# Reading a Minibinder Interface with a META Domain-Containing Protein

The starting design is a 94-residue minibinder, and its target is a META domain-containing protein from Sphingomonas.

Target sequence: MTFLSRLIPLALGATLLSACTTMENPFGGGYPGPPMPGPTGVFFHAVGQEPGWTLDIDPRQMRFSGPYGQGPISQPTPRAINGFAGEIYQTPRLNVNVVHGRCRDGMSGRAYPDKVQVRADNRSFEGCGGPTDVPSAAPPVMSGPLADSHWQVVSVNGRTTPLKGEYRMDFTFDRVSARFGCNSFSGTYALDRDMMSTGPLMSTKMACRDPAASFESQGSAVVTQPARVRFSPGHLTLTNNAGIIELERR

Starting design: MRRRIDEEELLEIAKEALEEGSELIIVDGEGNSMRAKVKAIIYFPSAPNFIRVKIVDLKTGKVYYFSNQQQLTLSYDEDGIPVLRYITADDEDQ

Predicted starting complex, target first:
Amino acid sequence: MTFLSRLIPLALGATLLSACTTMENPFGGGYPGPPMPGPTGVFFHAVGQEPGWTLDIDPRQMRFSGPYGQGPISQPTPRAINGFAGEIYQTPRLNVNVVHGRCRDGMSGRAYPDKVQVRADNRSFEGCGGPTDVPSAAPPVMSGPLADSHWQVVSVNGRTTPLKGEYRMDFTFDRVSARFGCNSFSGTYALDRDMMSTGPLMSTKMACRDPAASFESQGSAVVTQPARVRFSPGHLTLTNNAGIIELERR
Amino acid sequence: MRRRIDEEELLEIAKEALEEGSELIIVDGEGNSMRAKVKAIIYFPSAPNFIRVKIVDLKTGKVYYFSNQQQLTLSYDEDGIPVLRYITADDEDQ
Repeated sequence: MTFLSRLIPLALGATLLSACTTMENPFGGGYPGPPMPGPTGVFFHAVGQEPGWTLDIDPRQMRFSGPYGQGPISQPTPRAINGFAGEIYQTPRLNVNVVHGRCRDGMSGRAYPDKVQVRADNRSFEGCGGPTDVPSAAPPVMSGPLADSHWQVVSVNGRTTPLKGEYRMDFTFDRVSARFGCNSFSGTYALDRDMMSTGPLMSTKMACRDPAASFESQGSAVVTQPARVRFSPGHLTLTNNAGIIELERR
Repeated sequence: MRRRIDEEELLEIAKEALEEGSELIIVDGEGNSMRAKVKAIIYFPSAPNFIRVKIVDLKTGKVYYFSNQQQLTLSYDEDGIPVLRYITADDEDQ
């Protein structure tokens, strides 16, 4: 006995001032650093031992330096996700879990207010961290050639998309949303020179029929792996080993 | 008896709690606990090992999340309610 009739919209709040306190946030982004700026604007720092690693978070990016030649890895700083034990920062290549609670770094002997778990690409790291002593820098300005852009998906792997249905990609400065005829996908993205990567993408779970099912399968395969981005006026392509998506500006 | 759980076991616990509308107890890194219900499980096609679990504090109505990428232990209280507790670098043995 289940009624799938109620997609509860994330809803509402018009003049409401408390809209941001208890609502689920489907999109990250923005910057709510504590007032602890540094010369670089770093507001959170973490370290780990055996193996040694460091993490710096400023309003624009998270930078991870790992052991054994892994790194540096840089990702746009997402909006923190509110956990019961602390904060979660989730991006394509860095997943940072901040757990409030006393932590002592084995190398320095220093006490930190937070335990920190980092997943960088396919490796997991643990350590300690906390807010920096220096106030955060000014908020980042607009960024990136994809920021605030909206695109029609016109082909996937050389197959022209149907006129009916939703075939689109939309970007903010740090988030992407996509639809390939069926489910919606959304999450963070980063653009490093001409390489785009996405974090874990959230999706809706509708049953899909062809042709949307095949477009969705192929389109999602491209956007969930690093892709080379190429621009021309009004035109965008994403290319990787999983395929090619061609887009036109809307 | 408290033991570490892996990512797959955490998903199974979250699915069961969501389906049955049953409660969980979450204990933060400082020992504070909360009774909660699972409201949604969020999957990530680009990272099939990742889930994010939306929970609601039964006392306050506040919404929180946890992830199967966080290191947790599982135990059960005397009423059989699952207790998920965060593991720290300083804590140790299970």

The binder's fourth strand lies along a target loop running from Ile81 to Ala85. Binder residues Ile26, Asp28, Met34 and Tyr64 gather around that loop's Phe84, while a binder loop carrying Gln69, Gln70 and Gln71 crosses the target's strands.

Every structure here is modeled, and every binding outcome is a prediction rather than a measurement. Each round is compared with the baseline, the best design so far.

## Round 1: Tyr64Gln

Q: The Tyr64Gln variant and the baseline bind about equally. True or false?

A: False; the variant is predicted to bind worse. Tyr64, on the fourth strand, rests against target Asn82, Gly83 and Phe84. With glutamine, the binder cannot be placed reliably, suggesting that the broad aromatic ring helps seat it on this loop.

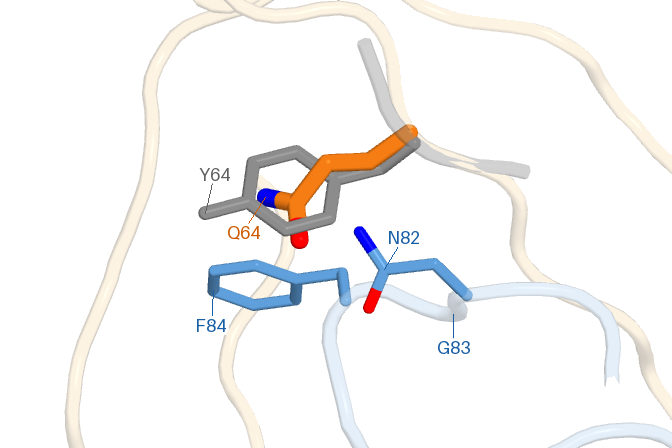
Tyr64Gln, with the old side chain in gray, the new in orange, and target Asn82, Gly83 and Phe84 in blue. In every panel, a dashed line is a polar contact in that particular model; the discussion ignores those that don't recur across predictions.

## Round 2: Gln70Asp

Q: Is Gln70Asp likely to harm binding?

A: Yes, the predicted harm is large. The binder's loop residue Gln70 lies against target Asn97, and the variant finds no dependable binding arrangement. Aspartate is shorter and charged, so it may lose that contact while burying a charge without a partner.

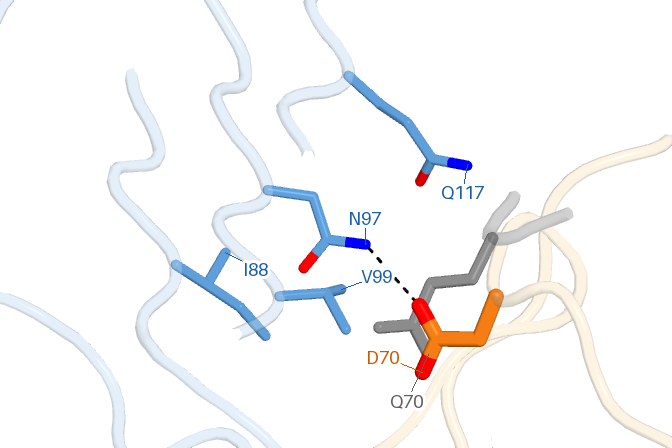
Gln70Asp with target Ile88, Asn97, Val99 and Gln117.

## Round 3: Ile26Met

Q: Does Ile26Met tend to improve or spoil binding?

A: It is predicted to improve it, and the edit joins the baseline. Both side chains reach from the first strand to target Phe84, but flexible, unbranched methionine may fit the ring better. The binder also shifts, losing its Glu7 salt bridge to target Arg119 and its Gln71 packing against target Glu126.

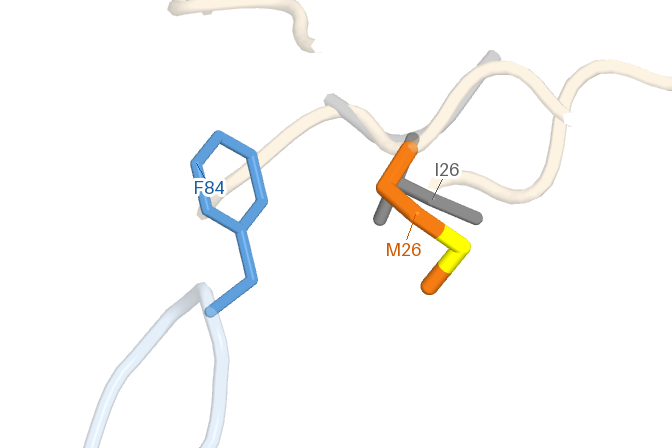
Ile26Met beside target Phe84.

## Round 4: Gln69Leu

Q: Does Gln69Leu raise, lower or preserve binding?

A: It preserves predicted binding, and the baseline stands. This loop position trades a hydrogen bond to target Arg119 for contact with target Asn95, while still touching the arginine. As the binder shifts, its Glu7 salt bridge returns and its Asn49 gains hydrogen bonds, which may compensate.

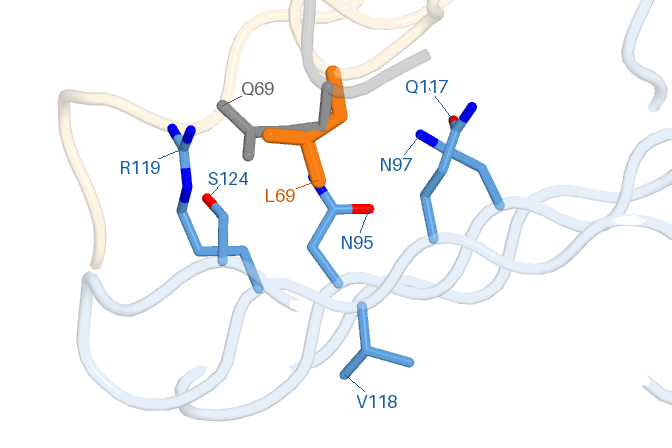
Gln69Leu with target Asn95, Asn97, Gln117 and Arg119.

## Round 5: Tyr65Arg

Q: If the binder carried Tyr65Arg, would binding get stronger?

A: No, it is expected to weaken greatly. Tyr65, on the fourth strand, covers target Ile81 and pairs backbone to backbone with target Asn82. The variant has no trustworthy placement. Arginine could make the same backbone bond, so the missing ring or the added charge is the likelier cause.

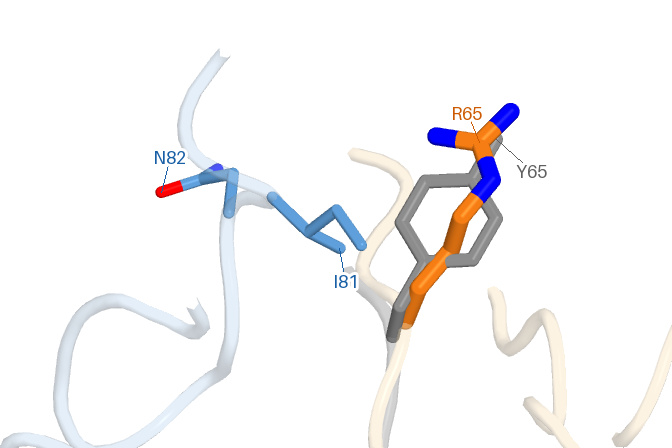
Tyr65Arg with target Ile81 and Asn82.

## Round 6: Gln71Asn

Q: Would Gln71Asn make the binder better?

A: Probably not; predicted binding looks unchanged, and glutamine stays. From this loop position, either amide touches target Gln117 and hydrogen-bonds to target Glu126. The shorter side chain apparently does the same job.

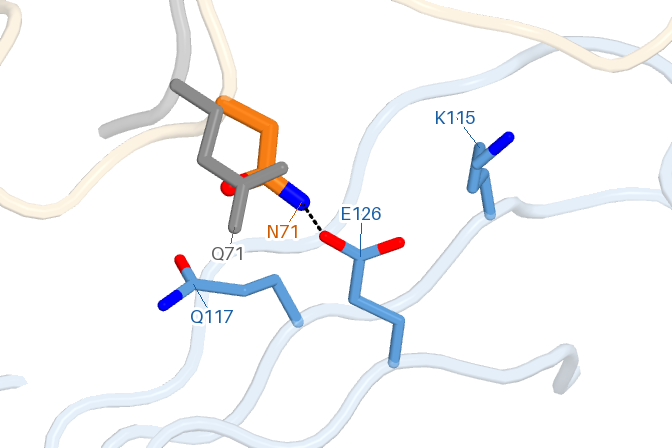
Gln71Asn with target Lys115, Gln117 and Glu126.

## Round 7: Tyr86Ala

Q: Tyr86Ala leaves binding about level with the baseline. True or false?

A: False; the variant is predicted to bind better and becomes the baseline. On the sixth strand, tyrosine meets target Ala85 and Val99, whereas alanine meets target Phe84. Removing bulk may let the target loop settle closer. New contacts with target Pro26 and Phe27 appear elsewhere and could also contribute.

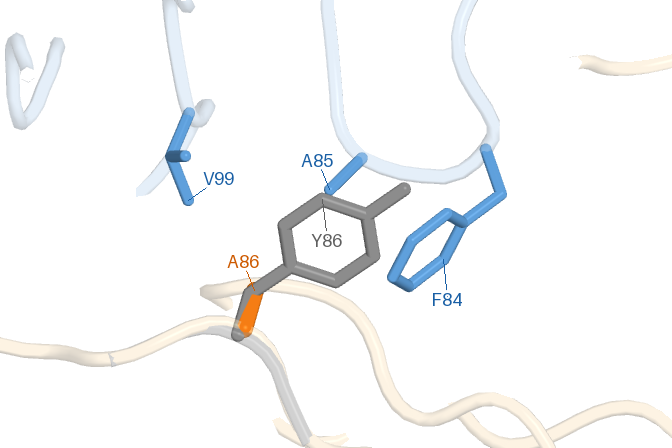
Tyr86Ala with target Phe84, Ala85 and Val99.

## Round 8: Arg52Leu

Q: Is Arg52Leu likely to be harmful?

A: No, it is predicted to help, and it is carried forward. Arg52, on the third strand, touches target Pro26, Ile81 and Gln90, hydrogen-bonding to the proline's backbone and to the glutamine. The binder shifts, and leucine keeps only the Ile81 contact. A well-shaped nonpolar partner there may be worth more than hydrogen bonds that require pulling a charge out of water.

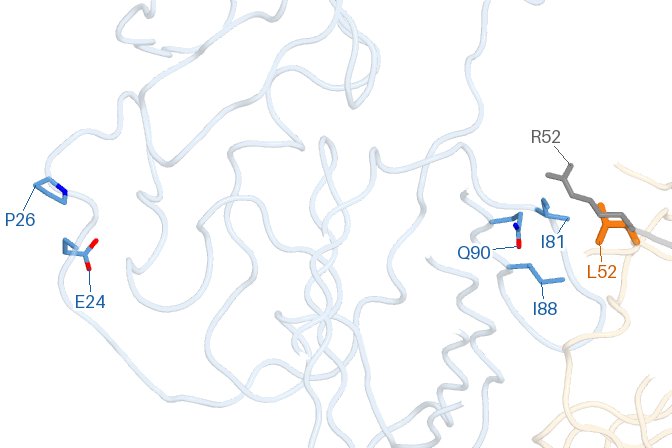
Arg52Leu with target Pro26, Ile81 and Gln90.

## Round 9: Ala86Glu

Q: Could you say whether Ala86Glu improves or spoils binding?

A: It tends to spoil it in the model. The binder's Ala86 now touches target Phe84 and Val99. Glutamate keeps both and adds target Ala85, but its size and charge probably suit this nonpolar patch poorly.

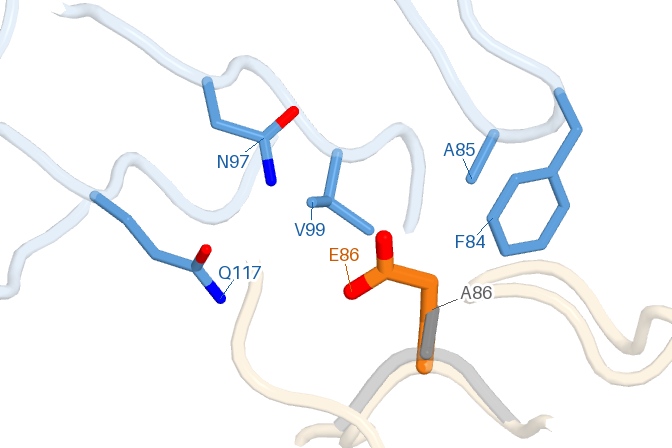
Ala86Glu with target Phe84, Ala85 and Val99.

## Round 10: Ile55Arg

Q: Is binding raised, lowered or preserved by Ile55Arg?

A: Predicted binding is sharply lowered. Either side chain on the third strand only grazes target Phe84, yet binder Val63 loses its backbone hydrogen bond to target Asn82, and binder Ala86 leaves target Val99. Arginine may disturb the binder's own packing behind the interface.

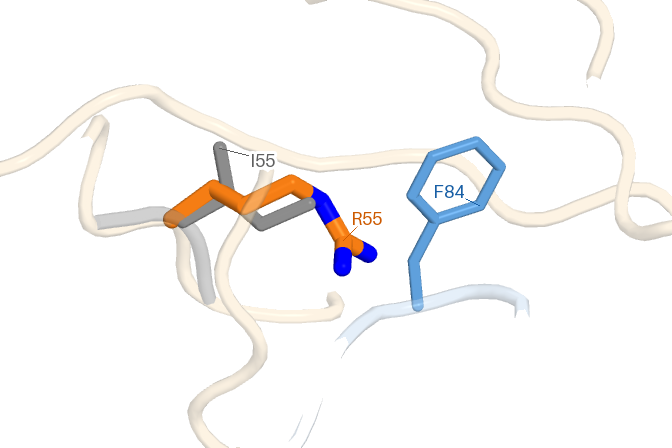
Ile55Arg with target Phe84.

## Round 11: Glu7Lys

Q: With Glu7Lys, would the binder hold on more strongly?

A: No, predicted binding stays about the same, and the edit is not kept. Glu7, in the first helix, forms a salt bridge with target Arg119 in this baseline, while lysine makes no lasting contact. The bridge seems to contribute little, as is common when water competes for the charges.

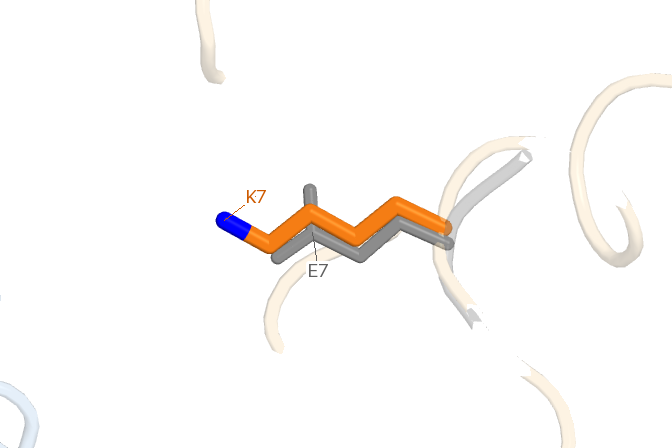
Glu7Lys, with no target residue near enough to be drawn.

## Round 12: Ala89Tyr

Q: Would Ala89Tyr give a better binder?

A: Probably not; modeled binding looks unchanged, so alanine remains. This loop alanine hardly reaches the target. Tyrosine lies against target Cys103, Gly127 and Cys128 and hydrogen-bonds to the glycine's backbone. These contacts do not explain why nothing is gained.

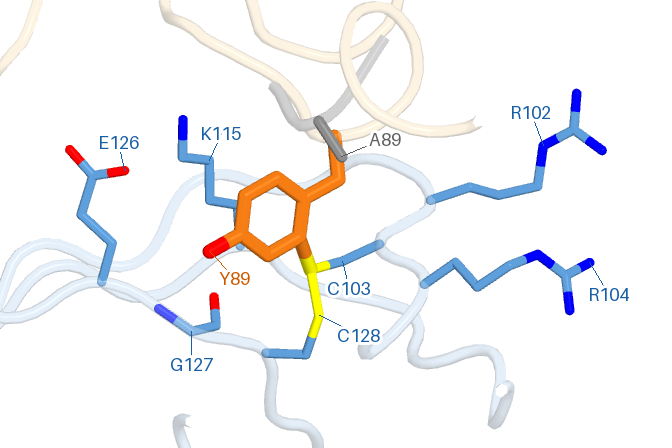
Ala89Tyr with target Cys103, Gly127 and Cys128.

## Round 13: Leu72Phe

Q: The Leu72Phe variant binds about as well as the baseline. True or false?

A: False; it is predicted to bind worse. Both residues contact target Phe84 from the fifth strand, but the larger ring may crowd it. The binder moves, its Arg4 loses a salt bridge to target Glu126, and its Gln71 parts from target Gln117, although other contacts form.

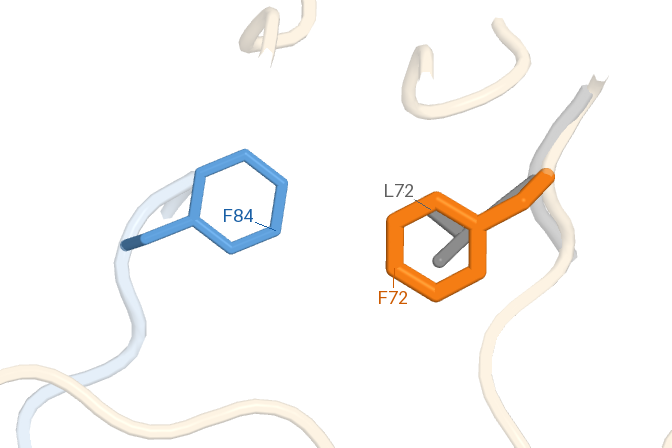
Leu72Phe beside target Phe84.

## Round 14: Gly29Ser

Q: Should we expect Gly29Ser to hurt binding?

A: Yes, it is predicted to be harmful. The binder's loop glycine only brushes the target. Serine adds a hydrogen bond to the backbone of target His100, but the binder shifts and loses contacts with target Asn95 and Val99. Glycine's small size or backbone freedom may matter more than the new bond.

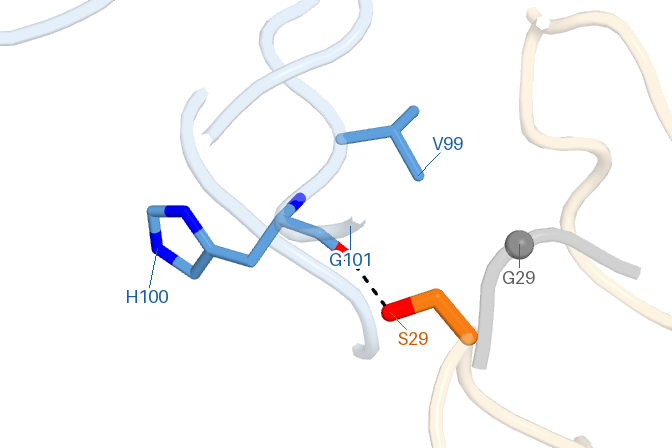
Gly29Ser with target Val99, His100 and Gly101.

## Round 15: Ala86Val

Q: Would you expect Ala86Val to improve binding or spoil it?

A: The prediction is that it spoils it. Valine retains alanine's contacts and adds target Ala85, but the binder shifts and its Leu72 comes off target Phe84. Tyrosine, glutamate and valine each fare worse than alanine here, which points to limited room.

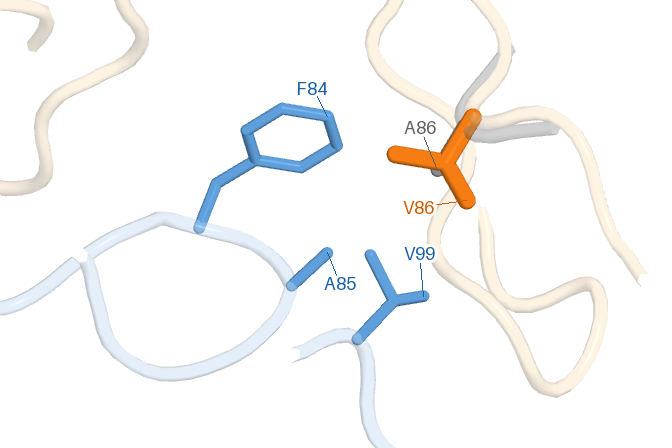
Ala86Val with target Phe84, Ala85 and Val99.

## Round 16: Asp28Val

Q: Does Asp28Val raise binding, lower it or leave it alone?

A: It lowers predicted binding. Asp28, on the first strand, touches target Ala85, and valine also reaches target Phe27 and Phe84. The binder repositions and gains contacts elsewhere too, so the contacts alone do not account for the decline.

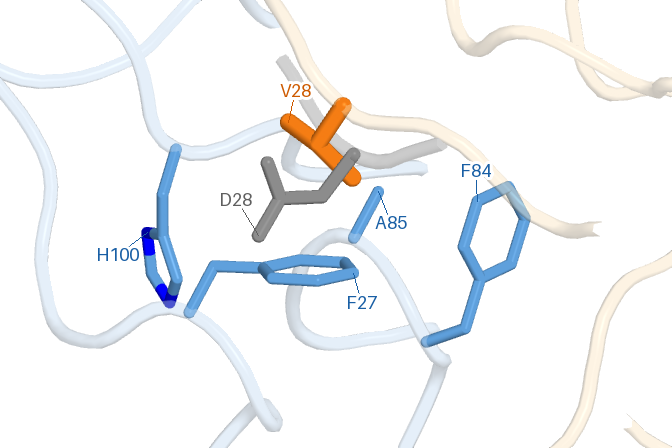
Asp28Val with target Phe27, Phe84 and Ala85.

## Round 17: Leu52Ile

Q: If the binder carried Leu52Ile, would binding strengthen?

A: No, it is predicted to weaken. Isoleucine keeps the contact with target Ile81 and adds target Pro26. Both isomers are nonpolar, so shape is the likely difference: isoleucine branches closer to the backbone.

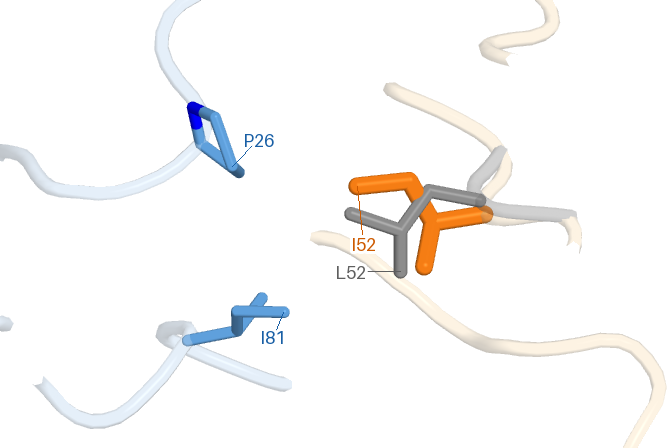
Leu52Ile with target Pro26 and Ile81.

## What this target wants

The best design carries Ile26Met+Arg52Leu+Tyr86Ala and is predicted to bind far better than the start, with a confidently modeled interface.

Final design: MRRRIDEEELLEIAKEALEEGSELIMVDGEGNSMRAKVKAIIYFPSAPNFILVKIVDLKTGKVYYFSNQQQLTLSYDEDGIPVLRAITADDEDQ

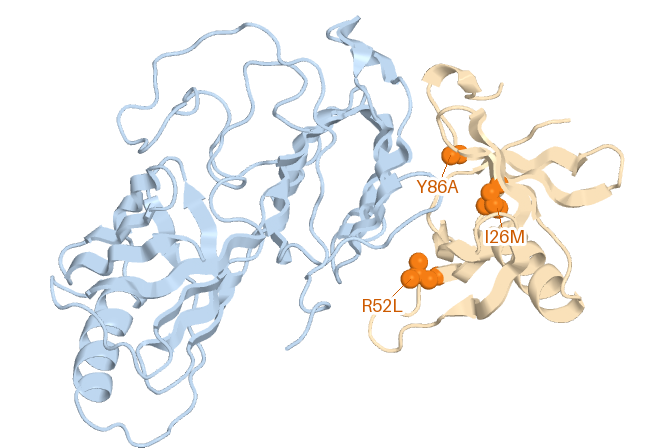
The final complex, with the target in pale blue, the binder in pale orange and side chains that differ from the start as orange spheres.

The predictions favor a closely fitted nonpolar cradle for target Phe84, formed by binder Met26, Met34, Tyr64, Phe66, Leu72 and Ala86. Among the residues compared, they prefer flexible methionine at binder position 26, leucine at 72 and small alanine at 86. They also favor tyrosines at 64 and 65, where the binder's strand pairs with the target loop, and leucine at 52 against target Ile81.

Binder Asp28, Gly29, Ile55 and Gln70 are best retained, while positions 7, 69, 71 and 89 tolerate the edits tried. The predictions argue against charge at binder positions 52, 55, 65, 70 and 86, against extra bulk at 72 and 86, and against assuming that added contacts make a better binder.